The surface this binder covered was mostly helical: a patch of leucines, alanines and valine, with serines, arginines and glutamates set among them. It belonged to an IS630 family transposase from Pseudomonadota, and the binder was a nanobody of 120 residues. All the structures and binding effects you will meet here were predicted by computer, not measured at the bench.

The target, possibly just one domain of the protein, was: MRVAPTVTLTSEELSELSRIVASRLSSVRLSLRARMILLAAEGLQNKEIAERLGVDRVQVAGWRKRYLEQRLAGIELDLPRGPIR

The starting nanobody was: EVQLVESGGGLVQPGGSLTLSCAASGFSVSSYLMAWYRQAPGKKRELVAGILSHGMIFYDDSVKGRFTISRDNAKNSVYLQMNSLRAEDTAVYYCARFNLLKKTGIVDVWGQGTLVTVSS

Structure prediction before any mutation:
């Protein structure tokens, strides 16, 4: 594929991702995944995201795909279910 | 060198309006996710609204339809237009710059804050 699929967020999704990144209750892994999605929404491609965050490009592509398919649920799989509000 | 300076706070009646301004120096507001937070007495600082570098906007549910965030790149400023104000909107409002590359926390620059009081 020539470019990664666009990530367009609703206002609700952007607010929740921002809260996840800012919250001390978020695991390091969850916070990192949320940062990947926020950077993708800013228009960065997987290579740029991987370089800036110091992570594997394949992981970035995987988390972007899971978010596009399952939204927030796609990146929260390692946590107990239930919203934090 | 990097600074955010809020202004426009004050005392206002319920149902009234205020415009908050955030003047930035040392960086371009168009290059960062910029946000407004507020902190009411005895409560945690909470995210109110934000604008992404490419212009997409988000709002907390409590302010949707009443508050509008905007950006003026020529003045290097971010604004929060607050309409239909309610007593629960009383808080110190802070302008914030996000840094998505930080390992801990997300905000790397805070303003000093501007007080908004909504009182009948």
């Amino acid at each position: 594929m020539r470019v990664a699929p666009t990530v367009t967020l609703t206002s609700e999704e952007l607010s929740e991702l921002s809260r996840i990144v800012a919250s001390r209750l978020s695991s390091v892994r969850l916070s990192l995944r949320a940062r990947m999605i926020l950077l993708a929404a800013e228009g960065l491609q997987n290579k740029e995201i991987a370089e800036r965050l110091g992570v594997d490009r394949v992981q970035v592509a995987g988390w972007r795909k899971r978010y596009l398919e399952q939204r927030l649920a796609g990146i929260e799989l390692d946590l107990p279910r239930g919203p934090i509000r | 060198e990097v600074q955010l300076v809020e202004s426009g706070g004050g005392l206002v009646q319920p149902g009234g309006s205020l415009t908050l301004s955030c003047a930035a120096s040392g960086f371009s507001v168009s290059s960062y996710l910029m946000a407004w937070y507020r902190q009411a007495p005895g409560k945690k600082r909470e995210l109110v609204a934000g604008i992404l570098s490419h212009g997409m906007i988000f709002y907390d549910d409590s302010v949707k339809g009443r508050f509008t965030i905007s950006r003026d790149n020529a003045k290097n400023s971010v604004y929060l237009q607050m309409n239909s104000l309610r007593a629960e909107d009383t808080a110190v409002y802070y302008c914030a710059r996000f840094n998505l590359l930080k390992k801990t926390g997300i905000v790397d620059v805070w303003g000093q804050g501007t007080l908004v009081t909504v009182s009948s």

I number each chain sequentially, without an antibody numbering scheme. In the starting model, the binder's CDR2 lay against target L9, S11, L14, S15, A41 and E42. Its CDR3 covered target S18, V21, A22, L38, L39, R52 and L53, and made backbone hydrogen bonds to target R35. In the framework, D60 formed a salt bridge with target R19, while D61 sat near the like charge of target E12. Each variant was made from the best binder so far, which I call the parent sequence, and was compared with it.

We begin with a binder altered by S53K and I106W. Its predicted grip on the target was loosened. Binder S53 had hydrogen bonded to target E42, and I106 had rested on target V21 and A22. Lysine might have suited the glutamate, and tryptophan might have crowded that small patch, but the variant could not be placed reliably, and neither mutation was kept.

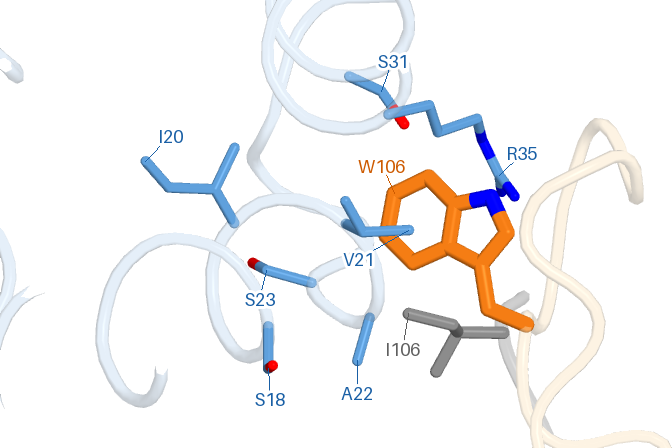
I106W is shown near target V21, A22 and R35, with the variant laid onto the parent's pose, the old side chain gray, the new one orange and target residues blue. These views use one predicted model apiece and draw its polar contacts as dashes; only those that persist from model to model count as bonds in the text.

The model said T104S left the strength of the interface about the same. Binder T104, in CDR3, had only grazed target R35, and serine made no lasting contact, so the missing methyl group probably had little to do there. The parent sequence stayed.

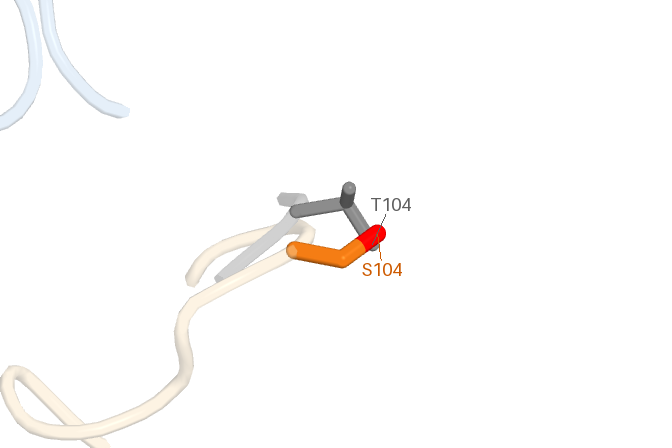
T104S is shown with no target residue close enough to be drawn.

The variant with L100A and L101Y was predicted to lose affinity. Binder L100 had nestled against target L38 and L39, and L101 against target R52 and L53. No dependable arrangement emerged afterwards. Alanine would strip away hydrophobic surface and tyrosine would demand more room, though their effects could not be separated.

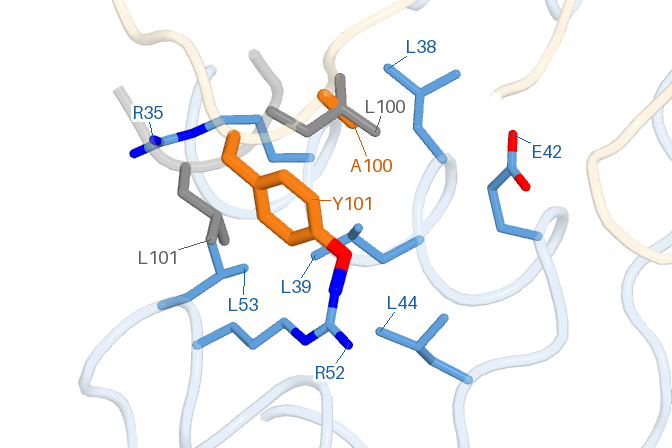
L100A and L101Y are shown with target R35, L38, L39, R52 and L53.

Carrying S53D and L101I, the binder was expected to attach less firmly. Aspartate put a negative charge where serine had bonded to target E42, which suggested repulsion. Isoleucine also reshaped the side chain facing target R52 and L53, however, and with the docking uncertain, either could have been responsible.

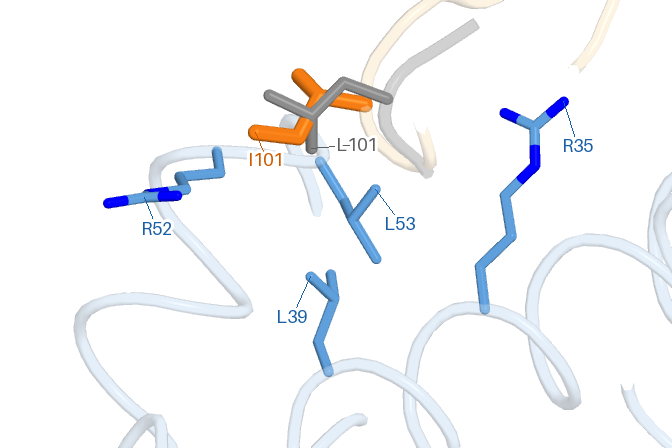
L101I is shown with target R35, L39, R52 and L53.

Computationally, the binder carrying M56F and Y59H bound less favorably than the parent sequence. Its flexible M56 had leaned on target L9, whereas its Y59 had hardly reached target S11. A rigid ring at position 56 may have fitted poorly, but there was no trustworthy structure to confirm that.

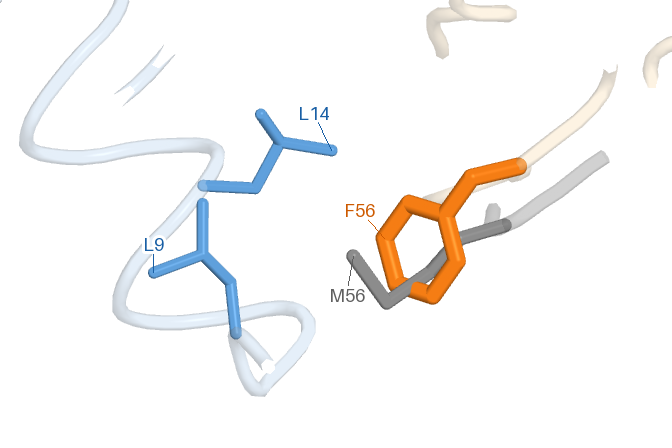
M56F is shown beside target L9 and L14.

Next came the single mutation N99W, which loosened the modelled grip. Binder N99 had bonded to target R35 through its backbone, something tryptophan could in principle also do. Yet the complex became uncertain, so perhaps the large ring disturbed the shape of CDR3.

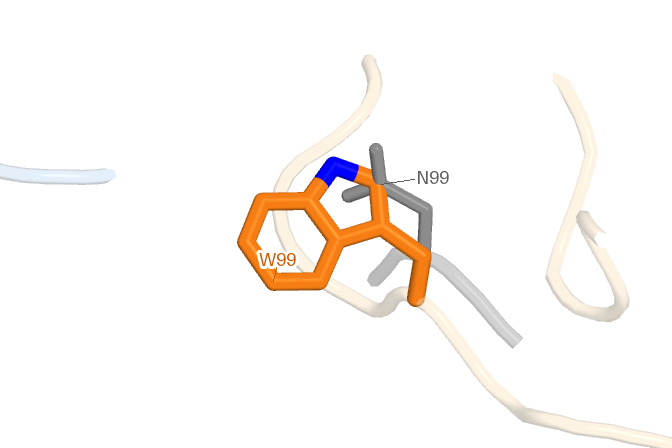
N99W is shown without target residues, none being near enough to draw.

Together, H54S, F58Y and L100P weakened the interface, according to the model. Binder H54 had engaged target A41 and E42, F58 had covered target S11, L14 and S15, and L100 had met target R35, L38 and L39. Serine shortened the reach, tyrosine added a hydroxyl and proline constrained the backbone. The new contacts were unresolved, and no single mutation could take the blame.

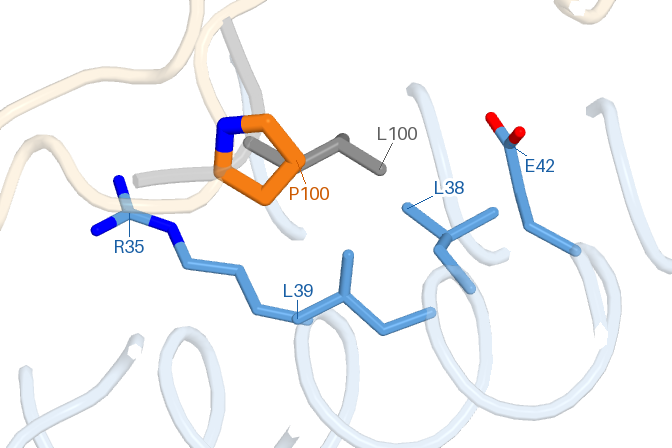
L100P is shown with target R35, L38, L39 and E42.

The variant combining L33R and M56Y lost predicted affinity. Binder L33, in CDR1, had just brushed target E42, so arginine might have found a partner there, while tyrosine brought a ring to the position facing target L9. The model settled on no clear binding mode, leaving any new salt bridge unsupported.

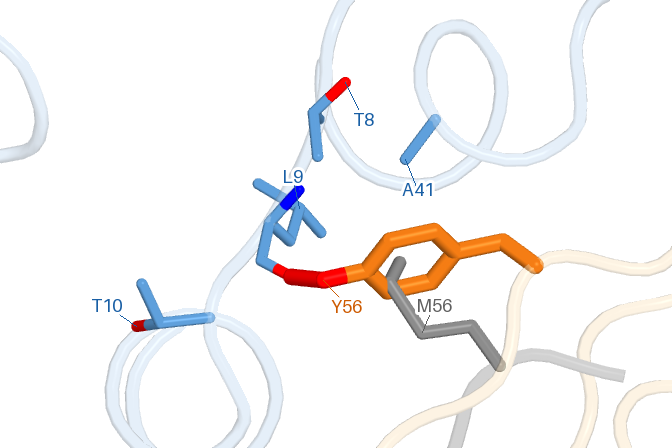
M56Y is shown with target T8, L9, T10 and A41.

With L52V, L101W and K102Y, the binder was predicted to attach less firmly. Valine shortened a leucine that had touched target L14, A41 and E42. The two aromatics enlarged a stretch of CDR3 that had met target R35, R52 and L53. Lost packing and crowding were both plausible, as the variant had no reliable position on the target.

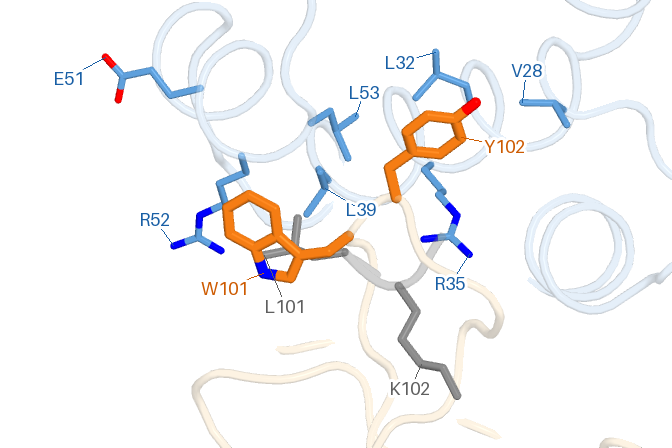
L101W and K102Y are shown with target L32, R35, L39, R52 and L53.

In the computation, M56W alone bound unfavorably compared with the parent sequence. The methionine's contact with target L9 gave way to a poorly defined complex. Phenylalanine and tyrosine had come with other mutations, but this result isolated position 56, and suggested that a bulky ring did not suit it. The starting binder was still the parent sequence.

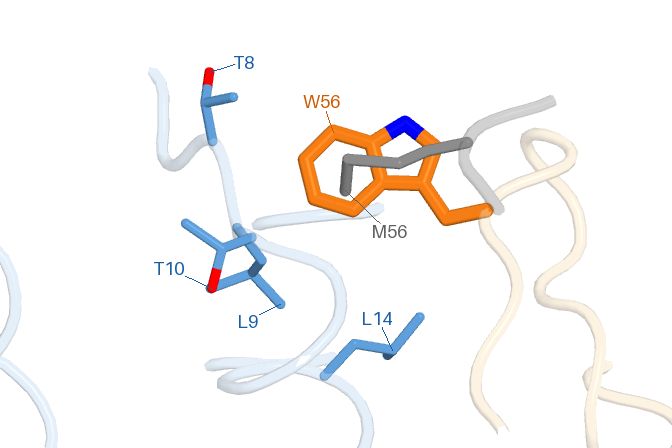
M56W is shown with target T8, L9, T10 and L14.

The binder was then altered by F58M, and its predicted grip tightened greatly. Phenylalanine had lain on target S11, L14 and S15, whereas methionine lay on T10, S11 and L14. Elsewhere, binder L47 gained contact with target S11 and S15, and binder L33 gained a backbone hydrogen bond to target E42. The flexible side chain may have let its neighbors settle closer. This became the parent sequence.

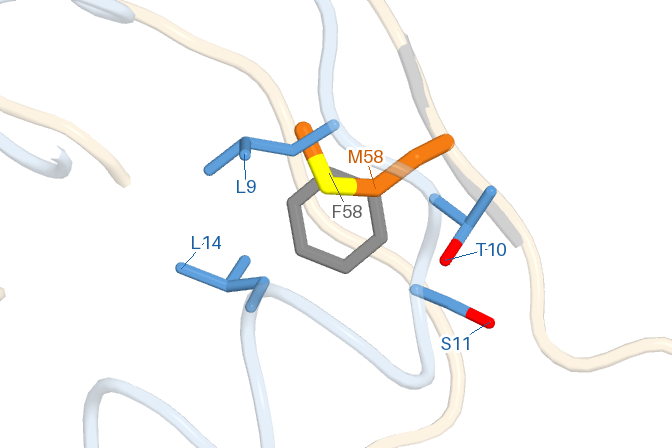
F58M is shown with target L9, T10, S11 and L14, the old binder laid onto the new pose.

On that background, the model said H54K weakened the interface. Histidine had hydrogen bonded to the backbone of target A41 and pressed against E42. Lysine touched target G43 instead, and did not pair with the glutamate. Losing the hold on A41 and E42 was the likely cost, and the variant was set aside.

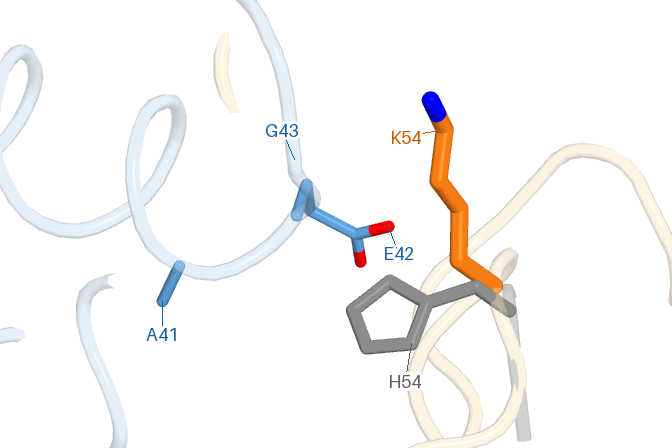
H54K is shown with target A41, E42 and G43.

The variant with M56Q and G105Q was predicted to gain affinity. Binder M56 had by now rested on target T8, and glutamine only skimmed target V7, T8, L9 and A41. Binder Q105 made no steady contact where glycine had grazed target A22. A backbone hydrogen bond to target R35 passed from binder L100 to L101, and binder M58 left target T10. These contacts did not readily explain the gain. Both mutations were carried forward.

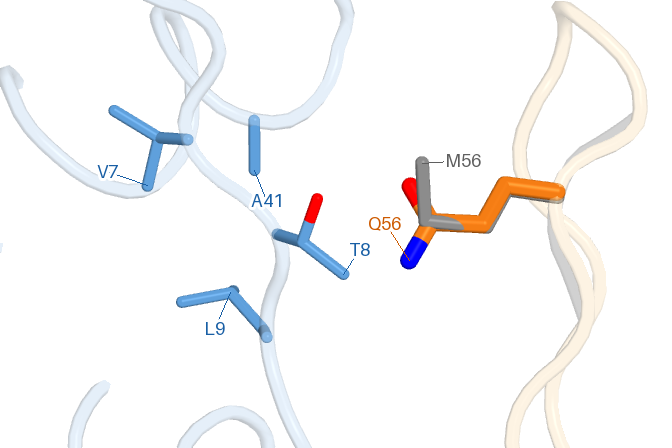
M56Q is shown with target V7, T8, L9 and A41.

Carrying H54K, M58F and I106A, the binder was expected to attach more firmly, and this became the parent sequence. The pose shifted. This time K54 kept the contacts with target A41 and E42, and added a backbone hydrogen bond to E42. The restored F58 reached beyond target S11 and L14 to S15 and S18, while the smaller A106 kept target V21 but gave up S18.

Around them, binder L52 and Q56 took up contact with target L14 as binder L33 and L47 lost it, and L47 exchanged target S11 for R19. Notice that lysine at 54 and phenylalanine at 58 had each fared worse in an earlier comparison. Their value apparently depended on the surrounding sequence and pose, and none of the three mutations could be credited alone.

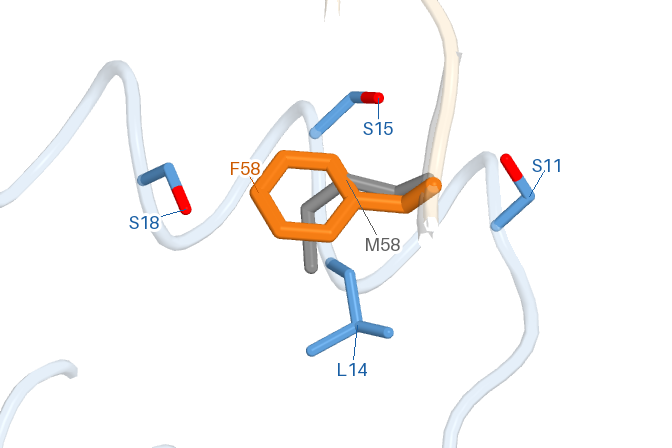
M58F is shown with target S11, L14, S15 and S18, the old binder laid onto the new pose.

Computationally, the binder carrying L100R bound far less favorably than the parent sequence. Leucine had sat against target L38 and L39, with its backbone bonded to target R35. With arginine, no convincing complex formed in the model. A positive charge was probably unwelcome twice over, facing hydrophobic side chains and lying next to another arginine.

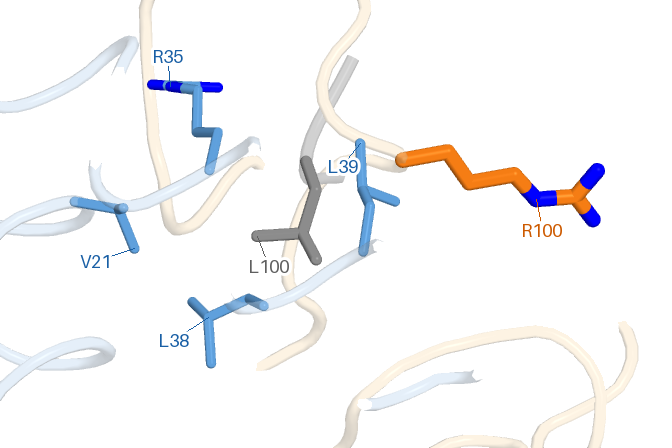
L100R is shown with target V21, R35, L38 and L39, the variant laid onto the parent's pose.

When the binder was altered by K54S, its predicted grip loosened greatly. Serine retained the backbone hydrogen bond to target E42, but lost the packing against that residue and the bond to the backbone of target A41. Binder L47 also left target R19. Serine seemed too short to do what histidine and, in a suitable pose, lysine had done.

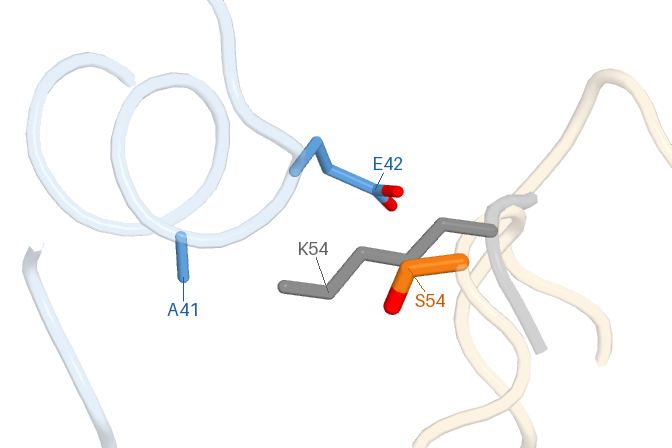
K54S is shown beside target A41 and E42.

The model said L52W with S53T weakened the interface. Locally, contacts grew: tryptophan added target L9 and A41 to L14 and E42, and threonine kept serine's hydrogen bonds while also pressing on E42. But the pose shifted. Binder L33 and L47 returned to target L14, L47 traded target R19 for S11, and binder K54 lost its hydrogen bonds to target A41 and E42. That loss may have outweighed the extra packing.

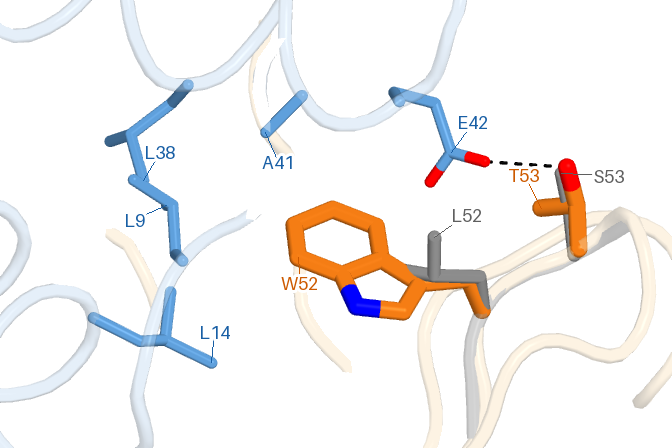
L52W and S53T are shown with target L9, L14, L38, A41 and E42, the old binder laid onto the new pose.

The variant with F58L, K103Y and A106Y was predicted to lose a great deal of affinity. Binder F58 had spanned the target helix from S11 to S18, K103 had lightly touched target R35 and L53, and A106 had met target V21. Leucine may have covered less of the helix, or a tyrosine may have lacked room, but the structure was too uncertain to tell.

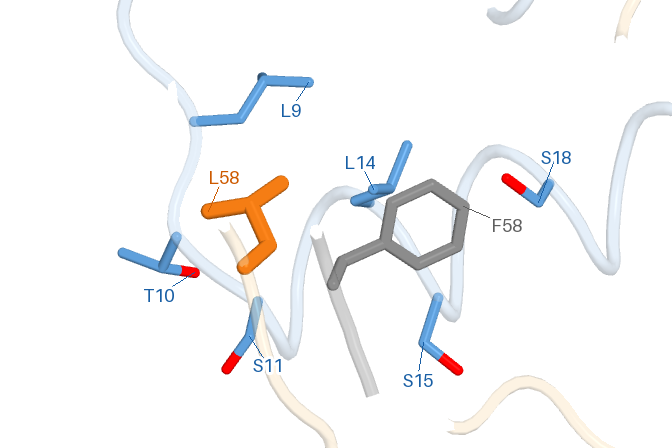
F58L is shown with target S11, L14, S15 and S18.

The best design overall therefore carried H54K, M56Q, G105Q and I106A, with position 58 back at its original phenylalanine. Its predicted binding was far better than that of the start, and its interface was modelled with confidence.

Its sequence was: EVQLVESGGGLVQPGGSLTLSCAASGFSVSSYLMAWYRQAPGKKRELVAGILSKGQIFYDDSVKGRFTISRDNAKNSVYLQMNSLRAEDTAVYYCARFNLLKKTQAVDVWGQGTLVTVSS

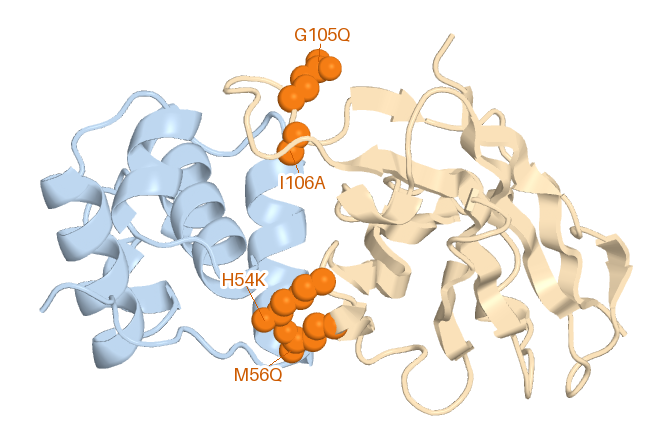
The whole final complex is shown with the target pale blue, the binder pale orange and the side chains that differ from the start as orange spheres.

So what did this target want from a binder? In CDR2, the predictions favored hydrogen bonds to target A41 and E42, from a small, neutral S53 and a polar residue with enough reach at 54, histidine or lysine depending on the background. Beside them, they favored L52 against target L14, and a flexible residue at 56, where glutamine ended up bonded to the backbone of target L9. Binder position 58 called for a hydrophobic side chain along the helix bearing target S11 and L14, with methionine or phenylalanine again a matter of context. Binder L47, Y59 and D60 also held that helix, D60 through its salt bridge with target R19.

In CDR3, the predictions favored leucines at 100 and 101 over target L38, L39 and R52, and a backbone placed to hydrogen bond with target R35. Binder F98 covered target S18, V21 and A22, and alanine sufficed at 106. The predictions argued most directly against arginine at binder position 100, serine at 54 and tryptophan at 56 or 99. Less certainly, because those mutations came in combinations, they also argued against a charge at 53 and large aromatic rings at 52, 101 or 106.